Substitutions in a nanobody directed at a phage tail assembly chaperone

The target was a phage tail assembly chaperone protein (E, or 41 or 14), or possibly one domain of it.

Target sequence: MSVYRVTPAHDPSVQVEFEVPIKGRQNPIFFSVPKLQYLPTDKADEFEEWLKENKDGDAKSDRKMTLKLIEMLVPKHLDALSKLTSGELDDISNHWFEMSKVTVPES

Starting nanobody (VHH): QWQLVESGGGLVQAGGSLRLSCTASGFAVGDNTIGWYRQTAGNEREWVAFIYPFDYIIYADSVKGRFTISRDNAKNTVYLQMNSLKPEDTAVYYCAARIRNTDLESWGQGTPVTVSS

Structure prediction before any mutation:
């Protein structure tokens, strides 16, 4: 008989860490965000409502989505991160989404 | 290049159920946002449900609790399970994908659904 321990959201194994160099700054921005399945419930609800208003095939939706998540989770960095190029924002979102995928154990 | 093919539409009585399928070619459904829209004659398409690569799902208020979107990555297919169907659900249903990291979207040709009273 065993008890399954729930992984807490602050556990490093469910955090995704970024280092983002900023043009014109000596030091990069460092921040950590949870994998998307580990957002606090109030944040997940806020994001879901935002998605309802932003689900159209708008070409900029993925970048808007990334900036919304940054605004909700790391607002102190929003000003600097909002000025990144589309390629840099895509790089952040692609990594975050990939790390957030559920991994099925092979064995 | 990128294609979506819907299937599963048809005629069903009110209160009934129907499952729509949307099979993708040229891209993985697990890597892209896939959604269902519907359109009645003389109206703009309205969104119904979306599934995101990070497993978030949204539903329009009019279908929440009755419709379920799901994904089978092995079959590269997204499903829309429609339960407790009403005559106002009668529409042509389209699946659509927003192709990640592009300005492009792909649409299927539509599958008609008729719900009789």
């Amino acid at each position: 008989m065993s008890v399954y321990r729930v992984t807490p959201a602050h556990d490093p194994s469910v955090q995704v860490e970024f280092e983002v160099p900023i043009k014109g700054r000596q030091n990069p921005i460092f921040f950590s965000v949870p994998k998307l399945q580990y957002l606090p419930t109030d944040k997940a609800d806020e994001f879901e409502e935002w998605l309802k208003e932003n689900k159209d095939g708008d070409a900029k939706s993925d970048r808007k989505m990334t900036l919304k998540l940054i605004e909700m989770l790391v607002p102190k960095h929003l000003d600097a991160l909002s000025k990144l190029t589309s390629g840099e924002l895509d790089d952040i979102s692609n990594h975050w989404f990939e790390m957030s995928k559920v991994t099925v154990p092979e064995s | 290049q990128w294609q979506l093919v819907e299937s599963g539409g048809g005629l069903v009585q009110a209160g009934g159920s129907l499952r729509l399928s949307c099979t993708a070619s040229g891209f993985a459904v697990g890597d892209n946002t896939i959604g269902w829209y519907r359109q009645t004659a003389g109206n703009e398409r309205e969104w119904v449900a979306f599934i995101y690569p990070f497993d978030y799902i949204i539903y329009a208020d009019s279908v929440k609790g009755r419709f379920t979107i799901s994904r089978d990555n092995a079959k590269n297919t997204v499903y829309l399970q429609m339960n407790s169907l009403k005559p106002e659900d009668t529409a042509v249903y389209y699946c659509a994908a927003r192709i990640r990291n592009t300005d492009l979207e792909s649409w299927g040709q539509g599958t008609p659904v008729t719900v009789s009273s």

The site was largely helical. It offered nonpolar side chains, including Leu36, Phe47, Leu51, Met65 and Phe97, among polar ones such as Glu48, Lys52, Lys55, Asp62, Asn94 and Lys101. Residues are numbered sequentially along each chain, not by an antibody scheme. All structures and binding outcomes were computed, and none was measured. Each trial began from the best design so far, called the current lead.

Trial 1. F54Y added a hydroxyl to a CDR2 ring that lay against target Leu36, Phe47, Met65 and Phe97, while the residue's backbone hydrogen-bonded to Gln37. With this substitution, the modelled complex seemed far more loosely bound. No reliable pose emerged, so the cause was uncertain, although a hydroxyl can be costly to bury among nonpolar groups.

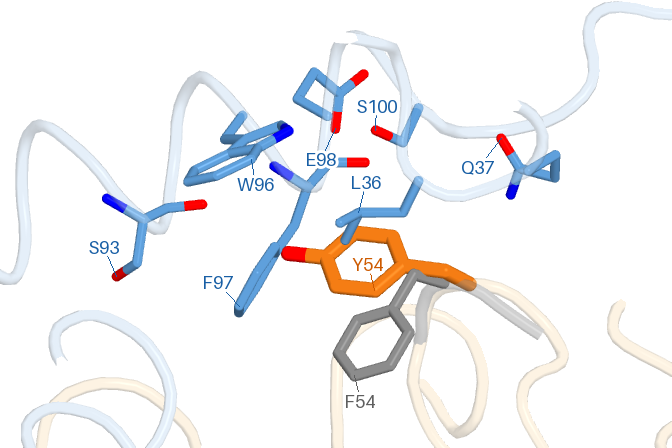
F54Y overlaid on the earlier pose, with the old side chain gray, the new one orange, and target residues including Leu36 and Phe97 blue. Each close-up shows one of several predicted models, with close polar atoms joined by dashes; the discussion ignores those that don't recur across predictions.

Trial 2. I58T and N101G were made together. Binder Ile58, in CDR2, rested on target Leu51, Lys52 and Lys55, while binder Asn101, in CDR3, touched target Asp90 and hydrogen-bonded to Asn94. According to the model, the pair probably impaired recognition severely. The variant could not be placed with confidence, and neither substitution could be blamed individually.

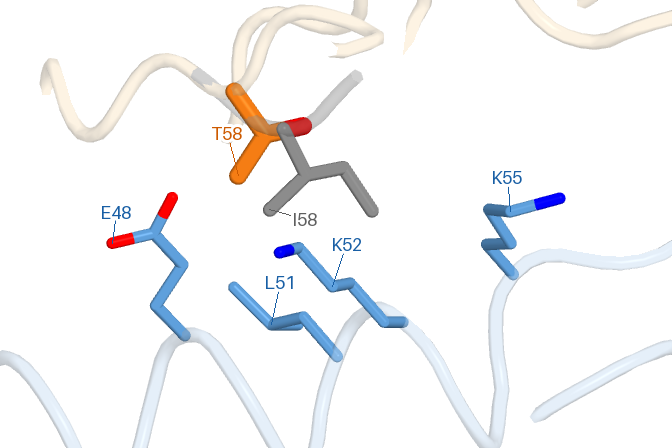
I58T beside target Glu48, Leu51, Lys52 and Lys55.

Trial 3. D55N neutralized a CDR2 aspartate that only grazed target Gln37 and Val102. Predicted binding improved greatly, and the variant became the current lead. Asn55 itself merely brushed target Glu48, but binder Asp31 and Pro53 now met target Phe97, and Asp31 was no longer near the like-charged target Glu98. Binder Phe54 gained target Ser100 while losing Phe47 and the Gln37 bond. Removing a negative charge may have let the loop settle better near acidic target residues.

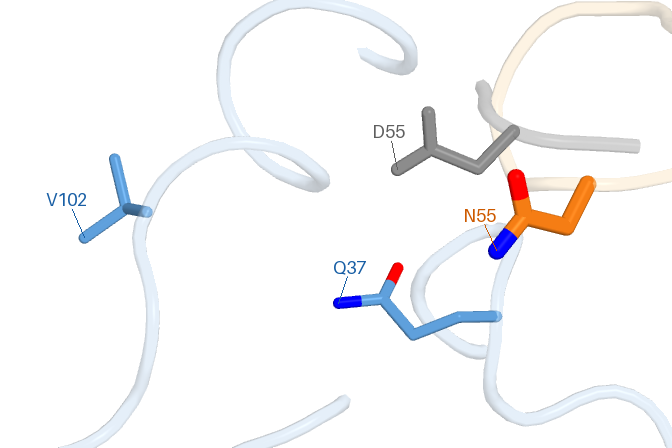
D55N with target Gln37 and Val102.

Trial 4. F54Y was tried in the new lead, where Phe54 contacted target Leu36, Phe97, Ser100 and Lys101. The exchange was predicted to leave a much weaker binder. The pose shifted, tyrosine kept only Leu36 and Phe97, and binder Asp31 and Pro53 both left target Phe97. The hydroxyl apparently could not be accommodated without disturbing its neighbors.

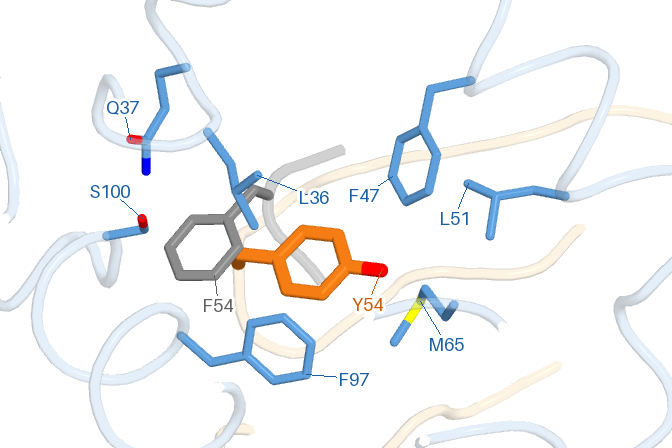
F54Y among target Leu36, Phe47, Met65, Phe97 and Ser100.

Trial 5. F50M was paired with F54Y. In CDR2, Phe50 leaned on target Lys55, and Phe54 occupied the patch around target Leu36 and Phe97. The double variant underperformed the current lead in the calculation. Met50 retained Lys55, while Tyr54 touched target Leu36, Phe97 and Ser100 and hydrogen-bonded to the Phe97 backbone. The loss was smaller than with F54Y alone, suggesting that methionine partly compensated.

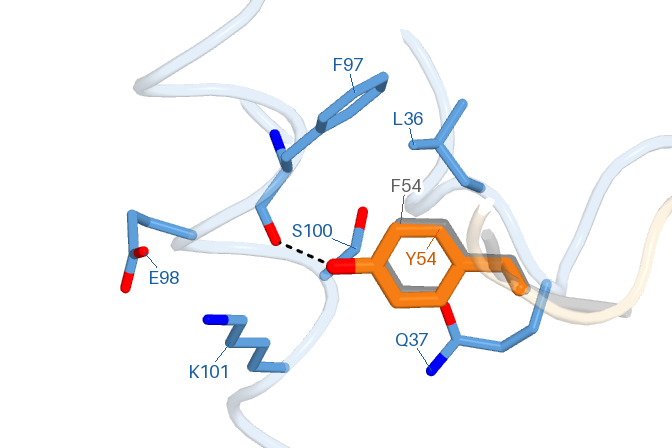
F54Y near target Leu36, Phe97, Ser100 and Lys101.

Trial 6. N101G alone removed the side chain of binder Asn101, which hydrogen-bonded to target Asn94 and, through its backbone, to Asp62. Against the current lead, the computed result was far worse. Glycine held no steady contact, and binder Asp31 and Pro53 lost target Phe97. The asparagine probably anchored CDR3, and glycine's flexibility may have added to the cost.

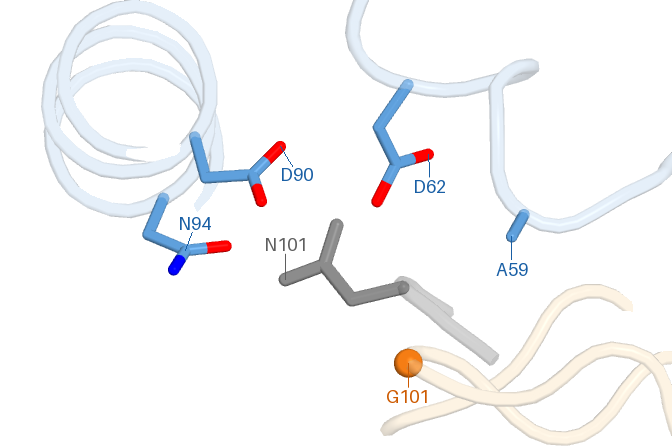
N101G with target Ala59, Asp62, Asp90 and Asn94.

Trial 7. N55K placed a positive charge where binder Asn55 lightly touched target Glu48. With lysine, the predicted complex appeared more loosely bound. The new side chain likewise only skimmed Glu48, forming no salt bridge, and binder Arg98 lost a hydrogen bond to the backbone of target Asp58. A neutral residue seemed to suit this position better than either charge.

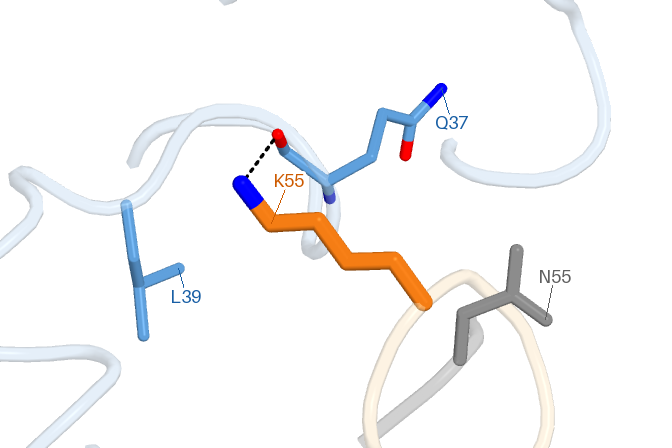
N55K beside target Gln37 and Leu39.

Trial 8. D31Y and F50W enlarged two side chains. Asp31, in CDR1, touched target Phe97 and formed a salt bridge with Lys101, while binder Phe50 met target Lys55. The model indicated that recognition was probably much impaired. Tyr31 lay against Phe97 and Lys101 without the salt bridge, and Trp50 stayed on Lys55. The lost charge pair was a plausible cause, but could not be separated from the added bulk.

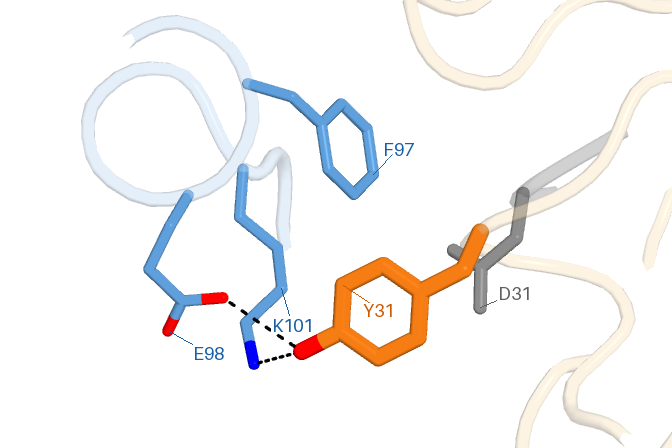
D31Y with target Phe97, Glu98 and Lys101.

Trial 9. I58T and N101G were combined again, now alongside Asn55. Binder Ile58 spanned target Glu48, Leu51, Lys52 and Lys55, and binder Asn101 bonded to target Asp62 and Asn94. Predicted binding suffered heavily, and no dependable pose was found. Because N101G was very damaging by itself, the trial revealed little about threonine.

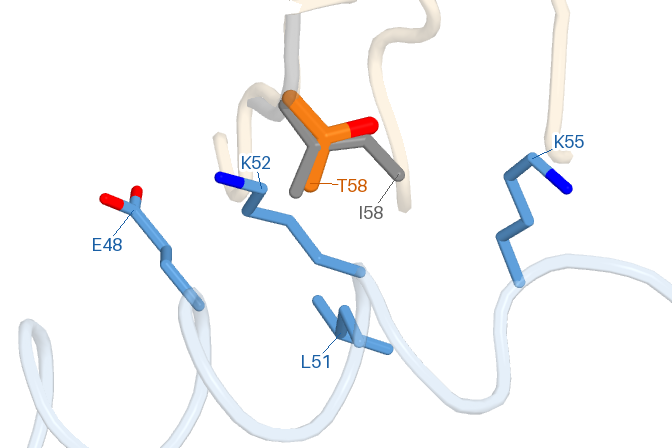
I58T overlaid on the earlier pose, with target Glu48, Leu51, Lys52 and Lys55.

Trial 10. F50R and R100I altered binder Phe50, which rested on target Lys55, and Arg100 of CDR3, which hydrogen-bonded to target Asn94 and lay against Phe97. The resulting binder was expected to be far weaker. Arg50 kept Lys55 and bonded to its backbone, whereas Ile100 touched Asn94 without a hydrogen bond. Binder Asp31 and Pro53 lost target Phe97. Isoleucine's lack of polar groups may have mattered, though either substitution could have been responsible.

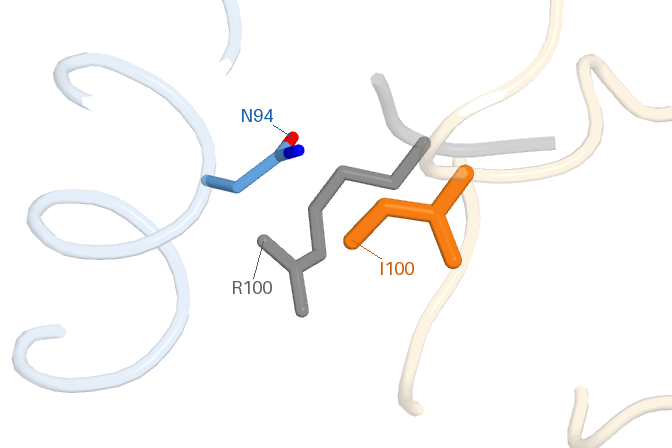
R100I beside target Asn94, with the old binder overlaid on the new pose.

Trial 11. R100L changed only that arginine, the partner of target Asn94 and Phe97. The binder bearing leucine fell far short of the current lead in the prediction. Its pose was too uncertain for contacts to be read, but the result fitted the idea that this position needed a long hydrogen-bond donor, which neither leucine nor isoleucine supplied.

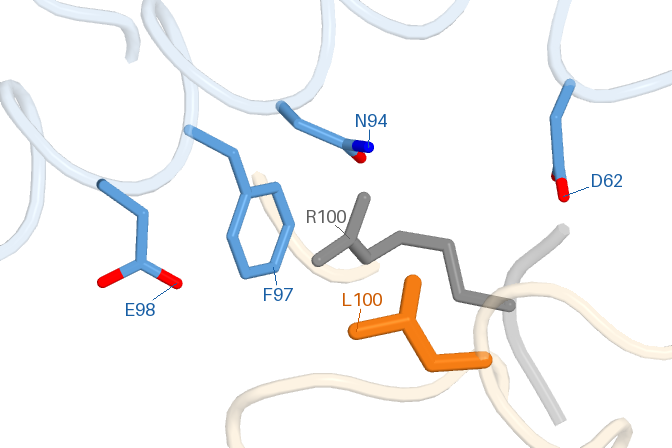
R100L overlaid on the earlier pose, near target Asp62, Asn94, Phe97 and Glu98.

Trial 12. D31E lengthened the binder acid that touched target Phe97 and paired with Lys101. The computed comparison strongly favored the current lead. Glu31 preserved the salt bridge but lost Phe97, as did binder Pro53, and binder Ile58 left target Glu48. Charge alone was evidently insufficient, and the shorter aspartate probably allowed pairing and close packing at once.

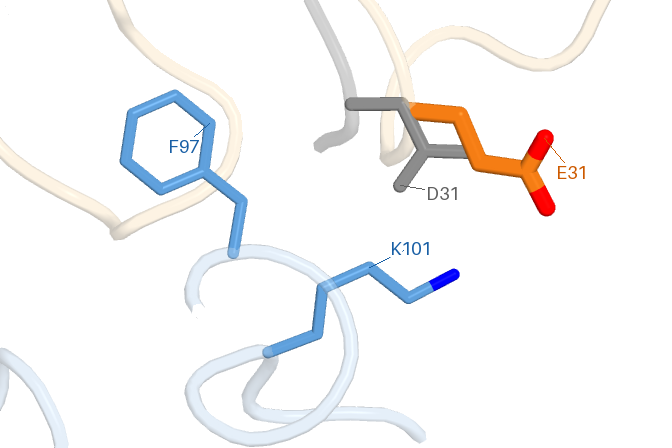
D31E with target Phe97 and Lys101.

Trial 13. Y56F and Y59F removed two CDR2 hydroxyls. Binder Tyr56 sat against target Ala44, Phe47 and Glu48 and hydrogen-bonded to the Leu36 backbone, while binder Tyr59 scarcely reached target Lys52. The modelled complex seemed more tightly bound, and both substitutions were carried forward. Phe56 gave up the hydrogen bond but added target Leu39, and Phe59 remained peripheral. A plain ring may have suited the largely nonpolar patch, although this trial did not separate the two changes.

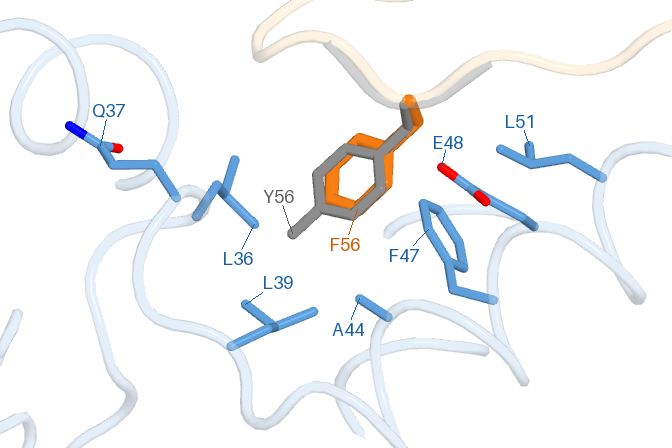
Y56F among target Leu36, Leu39, Ala44, Phe47 and Glu48.

Trial 14. F50M, now alone, replaced the binder ring that leaned on target Lys55. By the model's estimate, it probably enhanced recognition, and the variant became the current lead. Met50 hardly touched Lys55, so the contacts did not explain the gain. A slimmer, more flexible side chain may simply have fitted more easily.

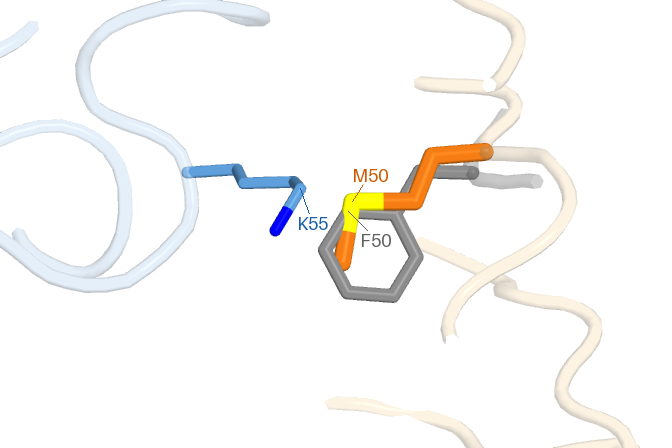
F50M beside target Lys55.

Trial 15. F54G deleted the binder ring lodged against target Leu36, Phe97, Ser100 and Lys101. Computed binding suffered. Glycine made only glancing contact with Leu36, and binder Asp31 lost target Phe97 and again lay near the like charge of Glu98. The ring probably both filled this patch and helped to position its neighbors.

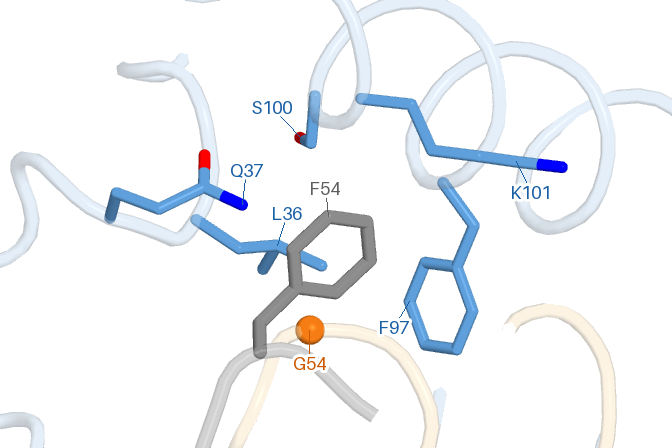
F54G with target Leu36, Phe97, Ser100 and Lys101.

Trial 16. R98T shortened a CDR3 arginine that now rested on target Lys60. Threonine was predicted to give about as good a binder, and the current lead was retained. Thr98 had no persistent target contact, which implied that the arginine contributed little in this pose.

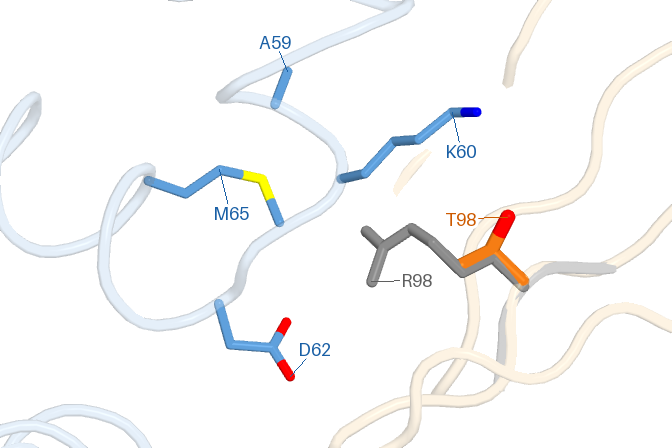
R98T near target Ala59, Lys60, Asp62 and Met65.

Trial 17. F56Y restored the hydroxyl to the binder ring lying on target Leu39, Ala44, Phe47 and Glu48. In the model, this binder performed far below the current lead. Tyr56 kept those contacts and regained its bond to the target Leu36 backbone, but binder Arg100 lost a hydrogen bond to target Ser93. This single change supported phenylalanine at position 56, perhaps because satisfying the hydroxyl cost more in desolvation or fit than its bond returned.

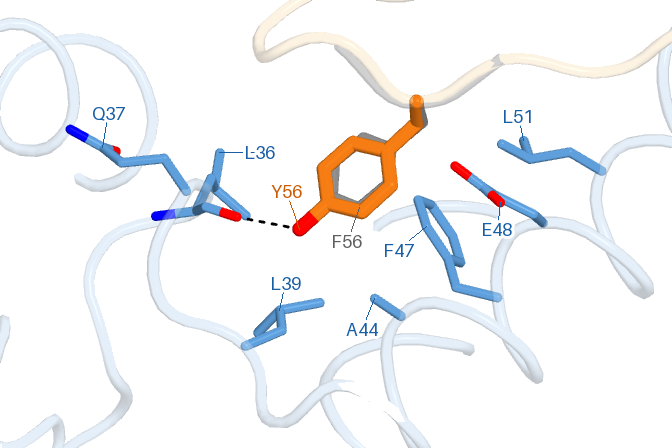
F56Y among target Leu36, Leu39, Ala44, Phe47 and Glu48.

Trial 18. P53I replaced the CDR2 proline that touched target Phe97. Relative to the current lead, predicted binding was far worse. Ile53 still met Phe97, and binder Arg100 exchanged a hydrogen bond to target Ser93 for a salt bridge with Glu98. In the binder framework, Trp47 lost target Lys52, and Lys64 came near that like charge. Proline's rigidity had probably held the loop in a shape that seated the whole interface.

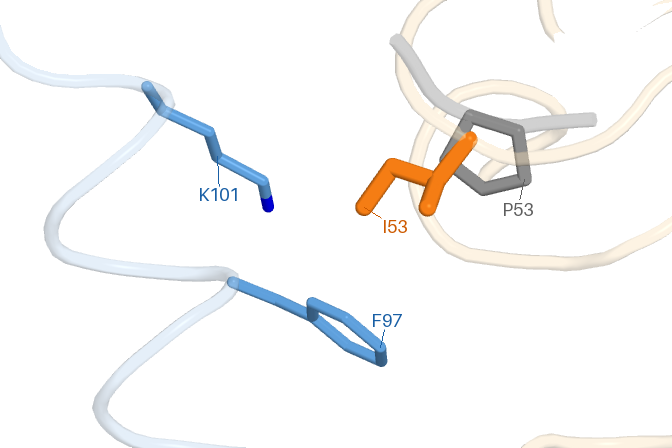
P53I with target Phe97 and Lys101.

The best design overall came from trial 14 and carried F50M, D55N, Y56F and Y59F. It was predicted to bind far better than the starting nanobody, with a confidently modelled interface.

Final sequence: QWQLVESGGGLVQAGGSLRLSCTASGFAVGDNTIGWYRQTAGNEREWVAMIYPFNFIIFADSVKGRFTISRDNAKNTVYLQMNSLKPEDTAVYYCAARIRNTDLESWGQGTPVTVSS

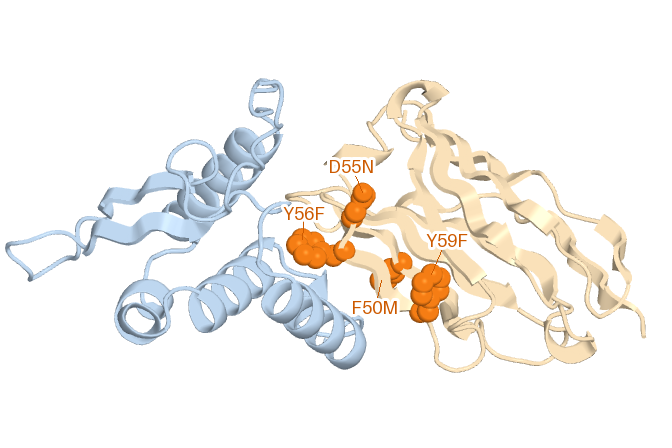
The final complex, with the target pale blue, the binder pale orange, and the side chains changed by F50M, D55N, Y56F and Y59F as orange spheres.

The predictions favored a binder with a nonpolar CDR2 surface flanked by polar anchors. Phenylalanine was preferred at binder position 54, against target Leu36 and Phe97, and at position 56, against target Leu39, Ala44 and Phe47, with a rigid proline at position 53. The anchors were the short acid Asp31, paired with target Lys101, and the CDR3 residues Arg100 and Asn101, bonded to target Asp62 and Asn94. Neutral asparagine did best at binder position 55 and methionine at position 50, while Arg98 appeared replaceable. Binder Trp47, Tyr52, Ile58 and Asp61 covered the region around target Leu51 and Lys52, but none was tested alone.

The predictions argued against hydroxyls on the rings at positions 54 and 56, loss of the ring at 54 or the proline at 53, a charge at 55, a longer acid at 31, a nonpolar residue at 100 and glycine at 101. They tended to favor side chains that preserved the fit of neighboring residues over those that merely added a hydrogen bond.